# Editing a minibinder against a putative zinc-binding protein

The binder covers a helical face of its target, where glutamates lie beside an exposed tryptophan and a flexible-looking loop runs nearby. The target is a putative zinc-binding protein from an uncultured Methanospirillum species, possibly just one domain of it.

Target sequence: MMAEQPLCSCAGGDASRIIFPCGGQANTGQISNRVAIQLEEEGYGKFSCTTLLISSEDLVKKAASMDAVIAIDGCDKACARKIAEMVGVPVYQHIMIPDLGVEKKTGDRSFTQEEVESIASAAWKGERILSASQKGSTCSFQGCRCTRE

Starting binder, 75 residues: NRLRRIKILLSRLERQFFRLLMKPNGTAEDMKQAFQQFVQKVRSEFSDEEVEIAKRAAKKIMEEFIALLEEKKSQ

Modelled complex:
């Protein structure tokens, strides 16, 4: 209790996560793919094909059943997030690579492993912040409680 | 370039610590095991002087996460 317990990992550290990178042709789009692969290897979530959301009802259903949908975009067009939203899949965590200090370089796909690592770290740090901010509903124990609202 | 490699390995260890912190049953022993694996990998790639620098940084990070884990358990 729990309770006060409570308080509680309501959204859980074992949340199921699915990751949709934009995969754009510039450096930051290529980084989005590498980050998605690396996050999957680290156990953060499952890397999946973003453009398949438009043509696969099975993938849409799978994404909608996950605890968290992660979109990783390499530019301000935010294509990965927009594709998910267009098919009714809400995005829990949106990573905009240029906002994290990696400049988009049109016509240049080169990037460093340090850039990939920094975006992967931001994903893990951002999840901790997001899950902390969702506290509040004291669960259901009446006596304790875990709260969410 | 060797410093860059150490930074990469340290960032990966830190992400392992984040993962262990967020698990409902993660323990300080799990974090110590990840630290020991990090030390073994760095010893296989770097000089004794570089290993000591990396080990000191990794231990400091691990101690911060163990403290966070203990704080989480007390809530």
């Amino acid at each position: 209790m729990m309770a006060e317990q409570p308080l509680c990992s309501c959204a859980g550290g074992d949340a199921s996560r699915i990751i949709f990178p934009c995969g754009g042709q510039a450096n930051t789009g290529q980084i989005s793919n590498r980050v998605a692969i690396q996050l999957e290897e680290e156990g953060y979530g499952k890397f999946s094909c973003t453009t398949l959301l438009i043509s696969s009802e099975d993938l849409v259903k799978k994404a909608a059943s996950m605890d968290a949908v992660i979109a990783i975009d390499g530019c301000d067009k935010a294509c990965a997030r927009k594709i998910a939203e267009m098919v009714g899949v809400p995005v829990y965590q949106h990573i905009m690579i240029p906002d994290l200090g990696v400049e988009k370089k049109t016509g240049d796909r080169s990037f460093t492993q340090e850039e990939v690592e920094s975006i992967a770290s931001a994903a893990w740090k951002g999840e901790r912040i997001l899950s902390a901010s969702q506290k509040g509903s004291t669960c259901s124990f009446q006596g304790c409680r875990c709260t969410r609202e | 370039n060797r410093l860059r490699r150490i930074k990469i390995l340290l960032s990966r260890l830190e992400r392992q610590f984040f993962r262990l912190l967020m698990k409902p049953n993660g323990t300080a022993e799990d974090m110590k095991q990840a630290f020991q694996q990090f030390v073994q990998k760095v010893r296989s790639e770097f000089s004794d002087e570089e290993v000591e620098i990396a080990k000191r940084a990794a231990k400091k990070i691990m101690e911060e996460f163990i403290a966070l884990l203990e704080e989480k358990k007390s809530q």

All structures and changes in binding here are predicted, not measured. Each design is compared with the template, meaning the best design so far. Edits are always in the binder, whose first helix supplies most of the starting interface.

## Helix 1 and the loop after it

Tighter or looser predicted binding after K23→R? Neither, really. In the loop after helix 1, K23 only grazes the target's D14, whereas arginine lies against it and forms a salt bridge. Elsewhere, the binder's R19 gains contact with target G43, but some contacts with target E114, E117 and W124 fade, perhaps cancelling the benefit. The template stays.

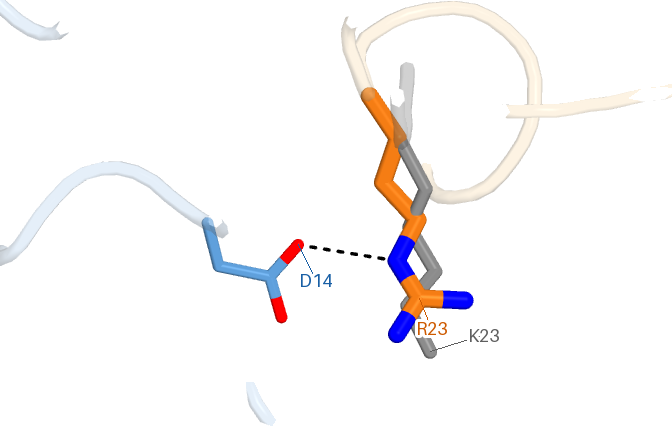
K23→R beside target D14, with the old side chain gray, the new one orange and target residues blue. Dashes in these pictures mark polar contacts in a single prediction; the description keeps to bonds found in a majority of the models.

Does R15→I + R19→Q leave predicted affinity intact? No, it drops steeply. In the template, R15 reaches from mid-helix to form salt bridges with target E42 and E117, hydrogen-bond to S121 and the E117 backbone, and rest against A120 and W124. The binder's R19, a turn along, touches W124 and hydrogen-bonds to the E42 backbone. The edits remove both positive charges, and no reliable bound structure emerges. Their separate effects are unknown.

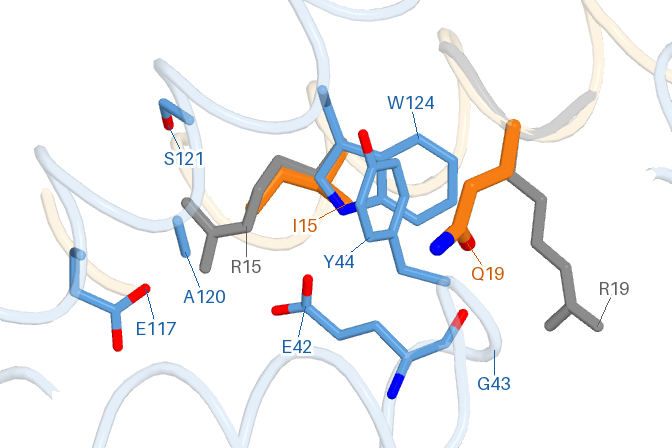
R15→I + R19→Q laid onto the template's pose, near target E42, E117 and W124.

Does I8→L + R12→L improve predicted binding over the template? No, binding declines sharply. Earlier in helix 1, I8 sits against target Q113 and E117, while R12 forms a salt bridge with E117. This design cannot be placed on the target with confidence. Lost charge pairing is a plausible cause, though the altered shape at position 8 could also matter.

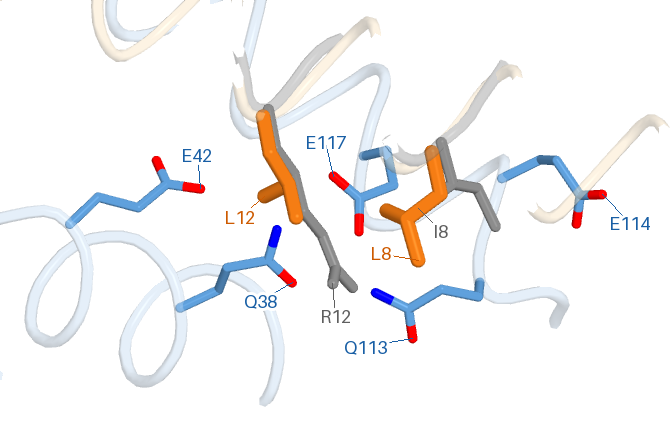
I8→L + R12→L laid onto the template's pose, near target Q113 and E117.

Might I8→M + L21→A be expected to bind more poorly? Yes, poorer binding is expected. Methionine keeps contact with target E117 but loses Q113. Near the helix's far end, L21 brushes target R128, while alanine makes no lasting contact. The binder also shifts, and either edit could be responsible.

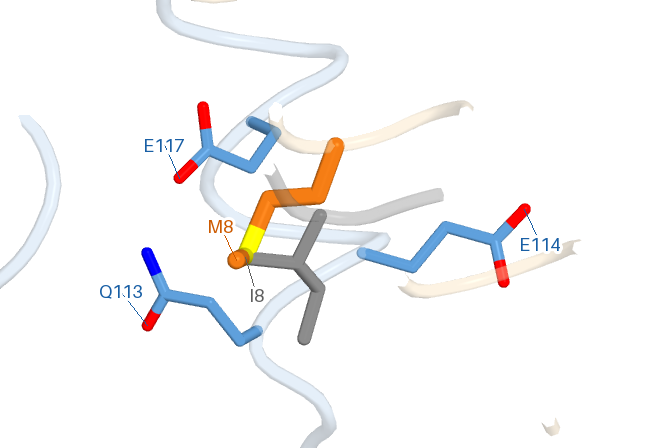
I8→M beside target Q113, E114 and E117.

## The glutamate patch and helix 3

Does R15→M make a weaker binder in the prediction? Yes, a much weaker one, with no dependable placement on the target. Methionine is long and could offer nonpolar contact to target A120 and W124, but it cannot replace arginine's salt bridges to E42 and E117. Length alone seems insufficient here.

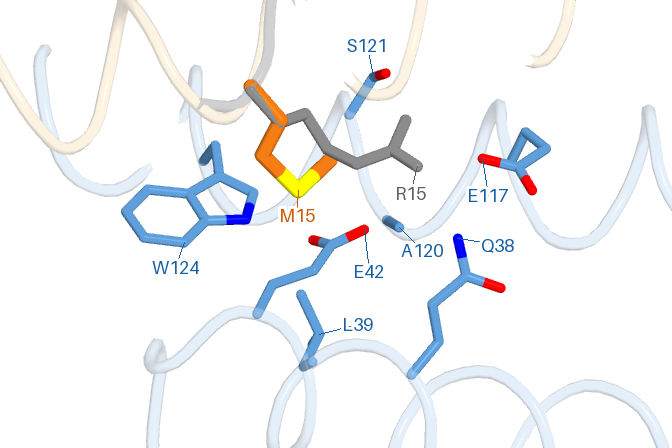
R15→M laid onto the template's pose, among target E42, E117, A120 and W124.

Tighter or looser modelled binding after R12→M? Far looser. The salt bridge to target E117 is no longer possible, and the bound arrangement becomes uncertain. Losing this arginine is therefore damaging even when the binder's I8 is untouched.

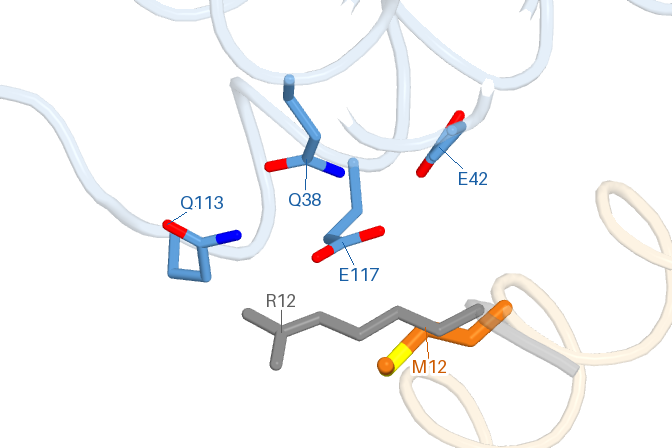
R12→M near target Q38, E42, Q113 and E117.

Is predicted affinity intact with R12→E? No, it falls heavily, again without a trustworthy bound structure. A negative charge replaces the partner of target E117 and probably repels it. Since neutral methionine also fares badly, the missing positive charge may be explanation enough.

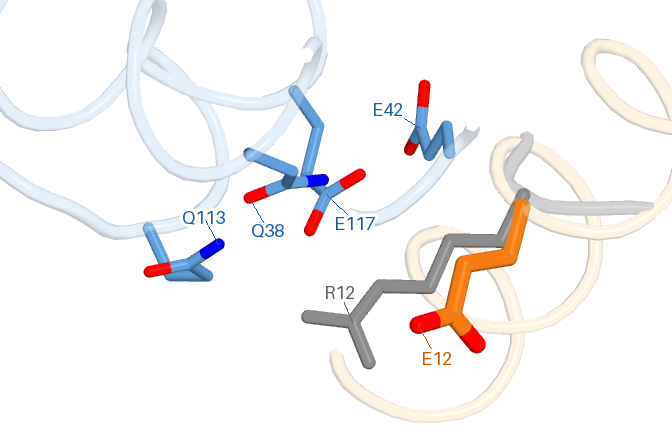
R12→E laid onto the template's pose, near target E42 and E117.

Compared with the template, is computed binding improved by K59→E? No, it is on a par. Position 59 lies in helix 3 and has no steady target contact with either side chain, which probably explains why charge reversal is tolerated. A hydrogen bond from the binder's S11 to target E117 disappears at little apparent cost. The starting design remains the template.

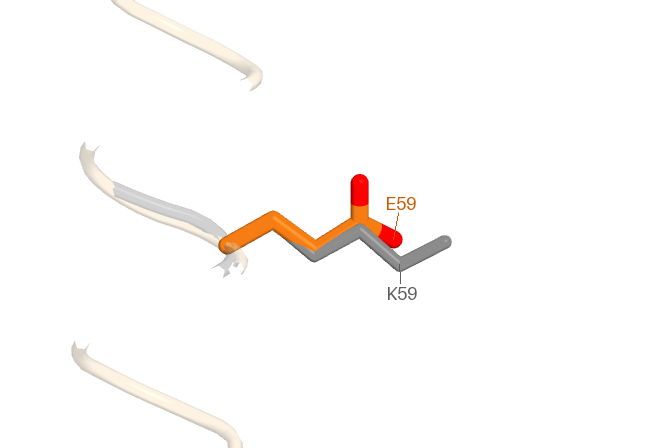
K59→E, with the old binder laid onto the new pose and no target residue close enough to draw.

## Around the target's tryptophan

Might L21→W be expected to bind more poorly? No; it should bind better. Where leucine barely reaches target R128, tryptophan settles against Q5, near the start of the target chain. Its broad ring may reach surface that a smaller side chain cannot. This design becomes the template.

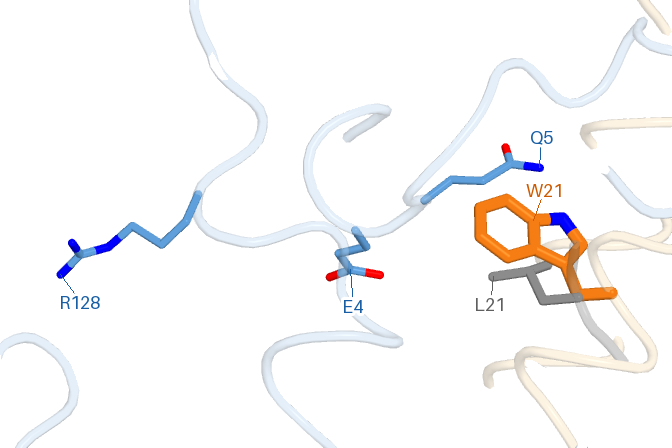
L21→W with target E4, Q5 and R128.

Does M22→L weaken predicted binding? It strengthens it, in fact. In the current template, M22 at the end of helix 1 touches target P6 and W124. Leucine keeps only W124, and the binder shifts. A less flexible, branched side chain may suit the tryptophan's surface, but the contacts alone do not explain the gain. The template now carries L21→W + M22→L.

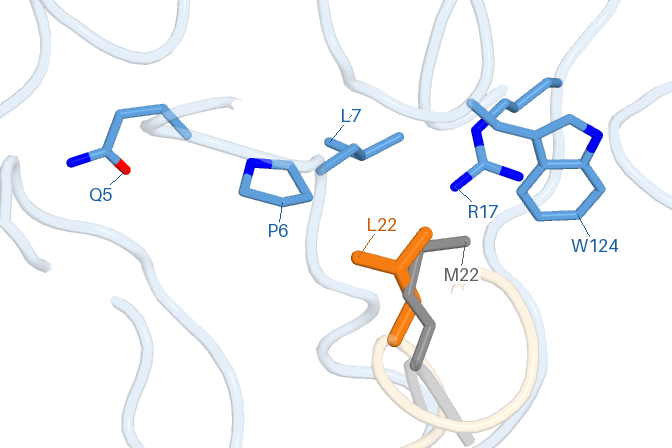
M22→L near target P6, R17 and W124.

Tighter or looser predicted binding after F18→Y + K23→R? Tighter. In helix 1, tyrosine retains phenylalanine's contacts with target W124 and K125. R23 keeps lysine's contact with target D14, adding a salt bridge to it and a contact with G13.

As the binder shifts, its R19 reaches target D14, its P24 moves from G13 to S9, and its N25 forms a backbone-to-backbone hydrogen bond with G12. A closer fit between the binder's loop and the target's may explain the gain. Neither edit can take sole credit, especially as K23→R alone made little difference in the starting design. Both join the template.

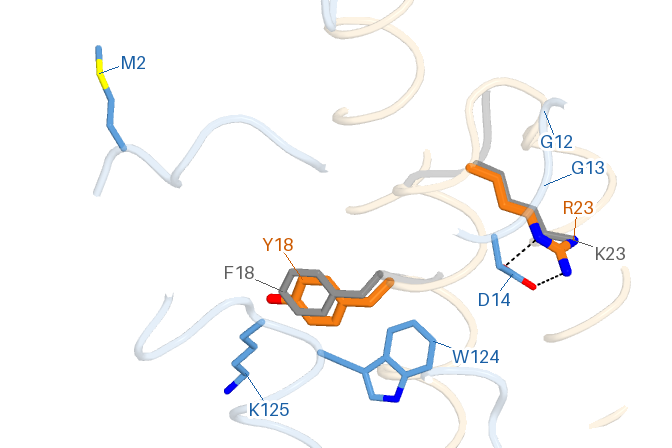
F18→Y + K23→R with target G12, G13, D14, W124 and K125.

## Along helix 1 and across to the target's loop

Does I8→Y leave predicted affinity intact? No, it drops greatly. Tyrosine touches target Q113, E114 and E117, just as isoleucine does in this template. However, the binder shifts and its distant N25 loses the backbone-to-backbone bond with target G12. The ring may fit poorly enough to disturb the whole helix.

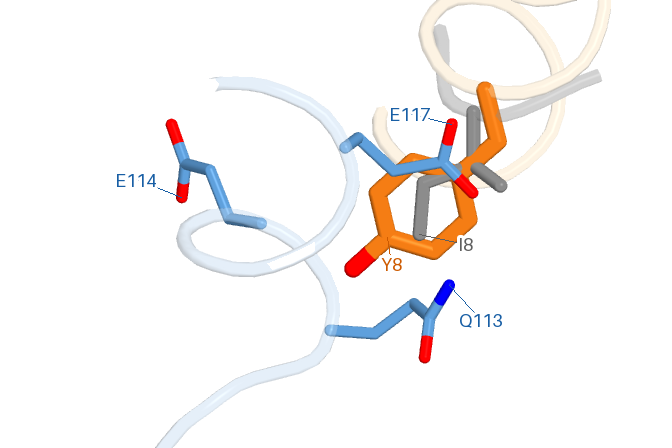
I8→Y against target Q113, E114 and E117.

Does R15→E improve on the template's predicted binding? No, binding declines severely, and no convincing complex is found. Glutamate brings negative charge to the site where arginine bridges target E42 and E117, so repulsion probably compounds the loss of attraction.

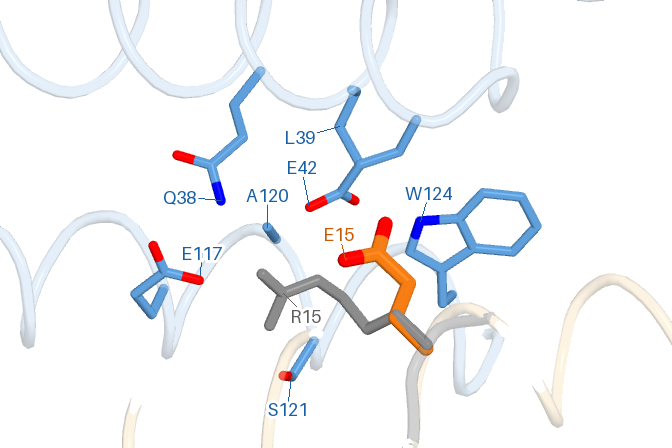
R15→E laid onto the template's pose, near target E42, E117 and W124.

Might R23→S + K72→Y be expected to bind more poorly? Yes, much more poorly. Short, neutral serine gives up the salt bridge with target D14 and scarcely reaches G13. The binder shifts, its R19 also lets go of D14, and its P24 leaves S9. New contacts from binder L22 to G13 and P24 to D14 do not appear to compensate. Position 72, in helix 3, has no steady target contact before or after, so R23→S is the likelier cause, though it is not tested alone.

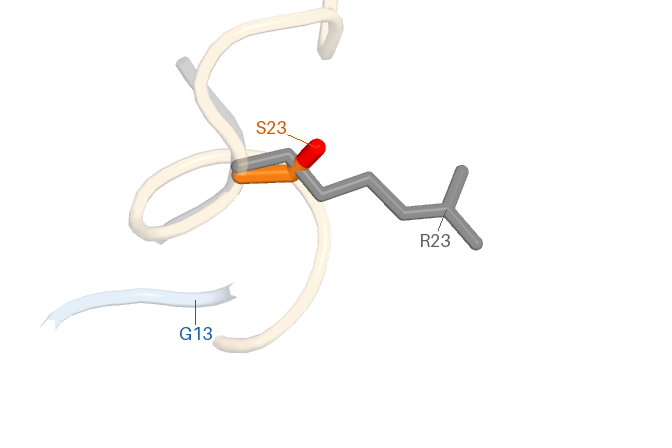
R23→S near target G13, with the old binder laid onto the new pose.

Is the binder predicted to be weaker with R15→A? Yes, far weaker, and its placement is unreliable. Alanine can neither pair with target E42 and E117 nor reach across to W124. Small, long and acidic replacements all fare badly, suggesting a need for arginine's combination of reach and positive charge.

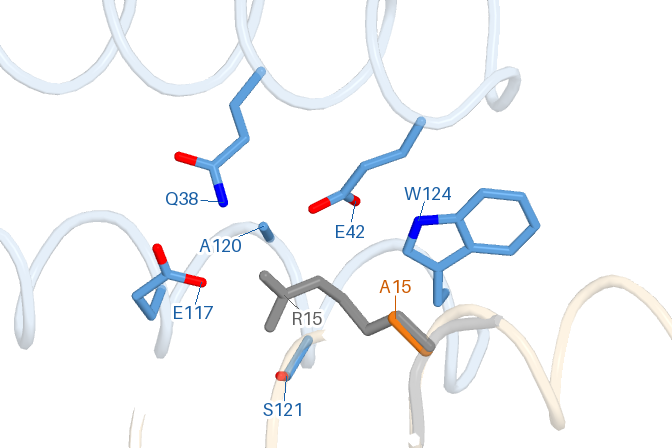
R15→A laid onto the template's pose, near target E42, E117, S121 and W124.

Tighter or looser computed binding after N25→D + K60→R? Neither, really. In the binder's loop, aspartate still touches target G12 but loses asparagine's hydrogen bonds to it. The binder's R23 picks up a bond to the G12 backbone, possibly offsetting the loss. Position 60, in helix 3, makes no lasting target contact either way. The template stays.

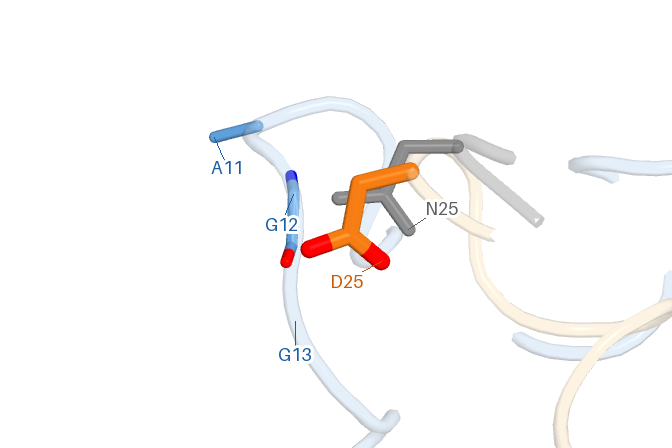
N25→D beside target A11, G12 and G13.

## What this target wants from a binder

The best design carries F18→Y + L21→W + M22→L + K23→R. It is predicted to bind far better than the starting design, and its interface is modelled with confidence.

Final sequence: NRLRRIKILLSRLERQFYRLWLRPNGTAEDMKQAFQQFVQKVRSEFSDEEVEIAKRAAKKIMEEFIALLEEKKSQ

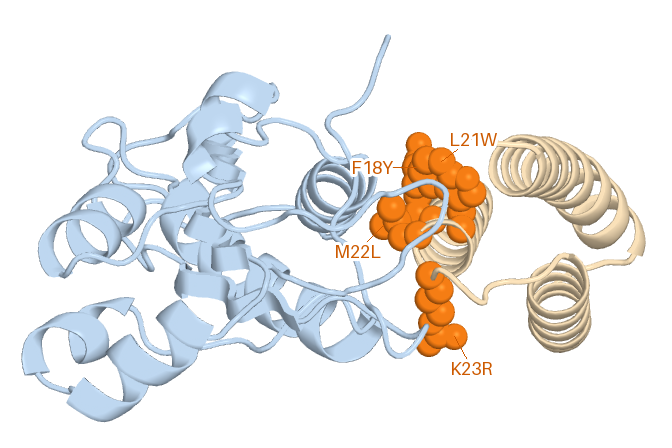
The final complex, with the target pale blue, the binder pale orange and side chains that differ from the start as orange spheres.

The predictions favor positive charge facing the target's acidic residues. Binder R15 spans E42 and E117, and R12 also pairs with E117; these have the firmest support from single edits. Binder R19 and R23 meet target D14, and R4 meets E114, although their individual contributions are less certain.

Around target W124, the models favor an aromatic ring at binder position 18 and leucine over methionine at 22. Tryptophan is preferred to leucine at 21, although its contact with target Q5 is not evident in the final interface. Isoleucine remains the best-supported choice at position 8. Binder P24 and N25 lie against the target's loop, where aspartate at 25 appears tolerable.

The predictions argue against neutral or acidic replacements at 12 and 15, a bulky ring at 8 and, more tentatively, a short neutral side chain at 23. None of the designs with edits in helix 3 offers a predicted gain.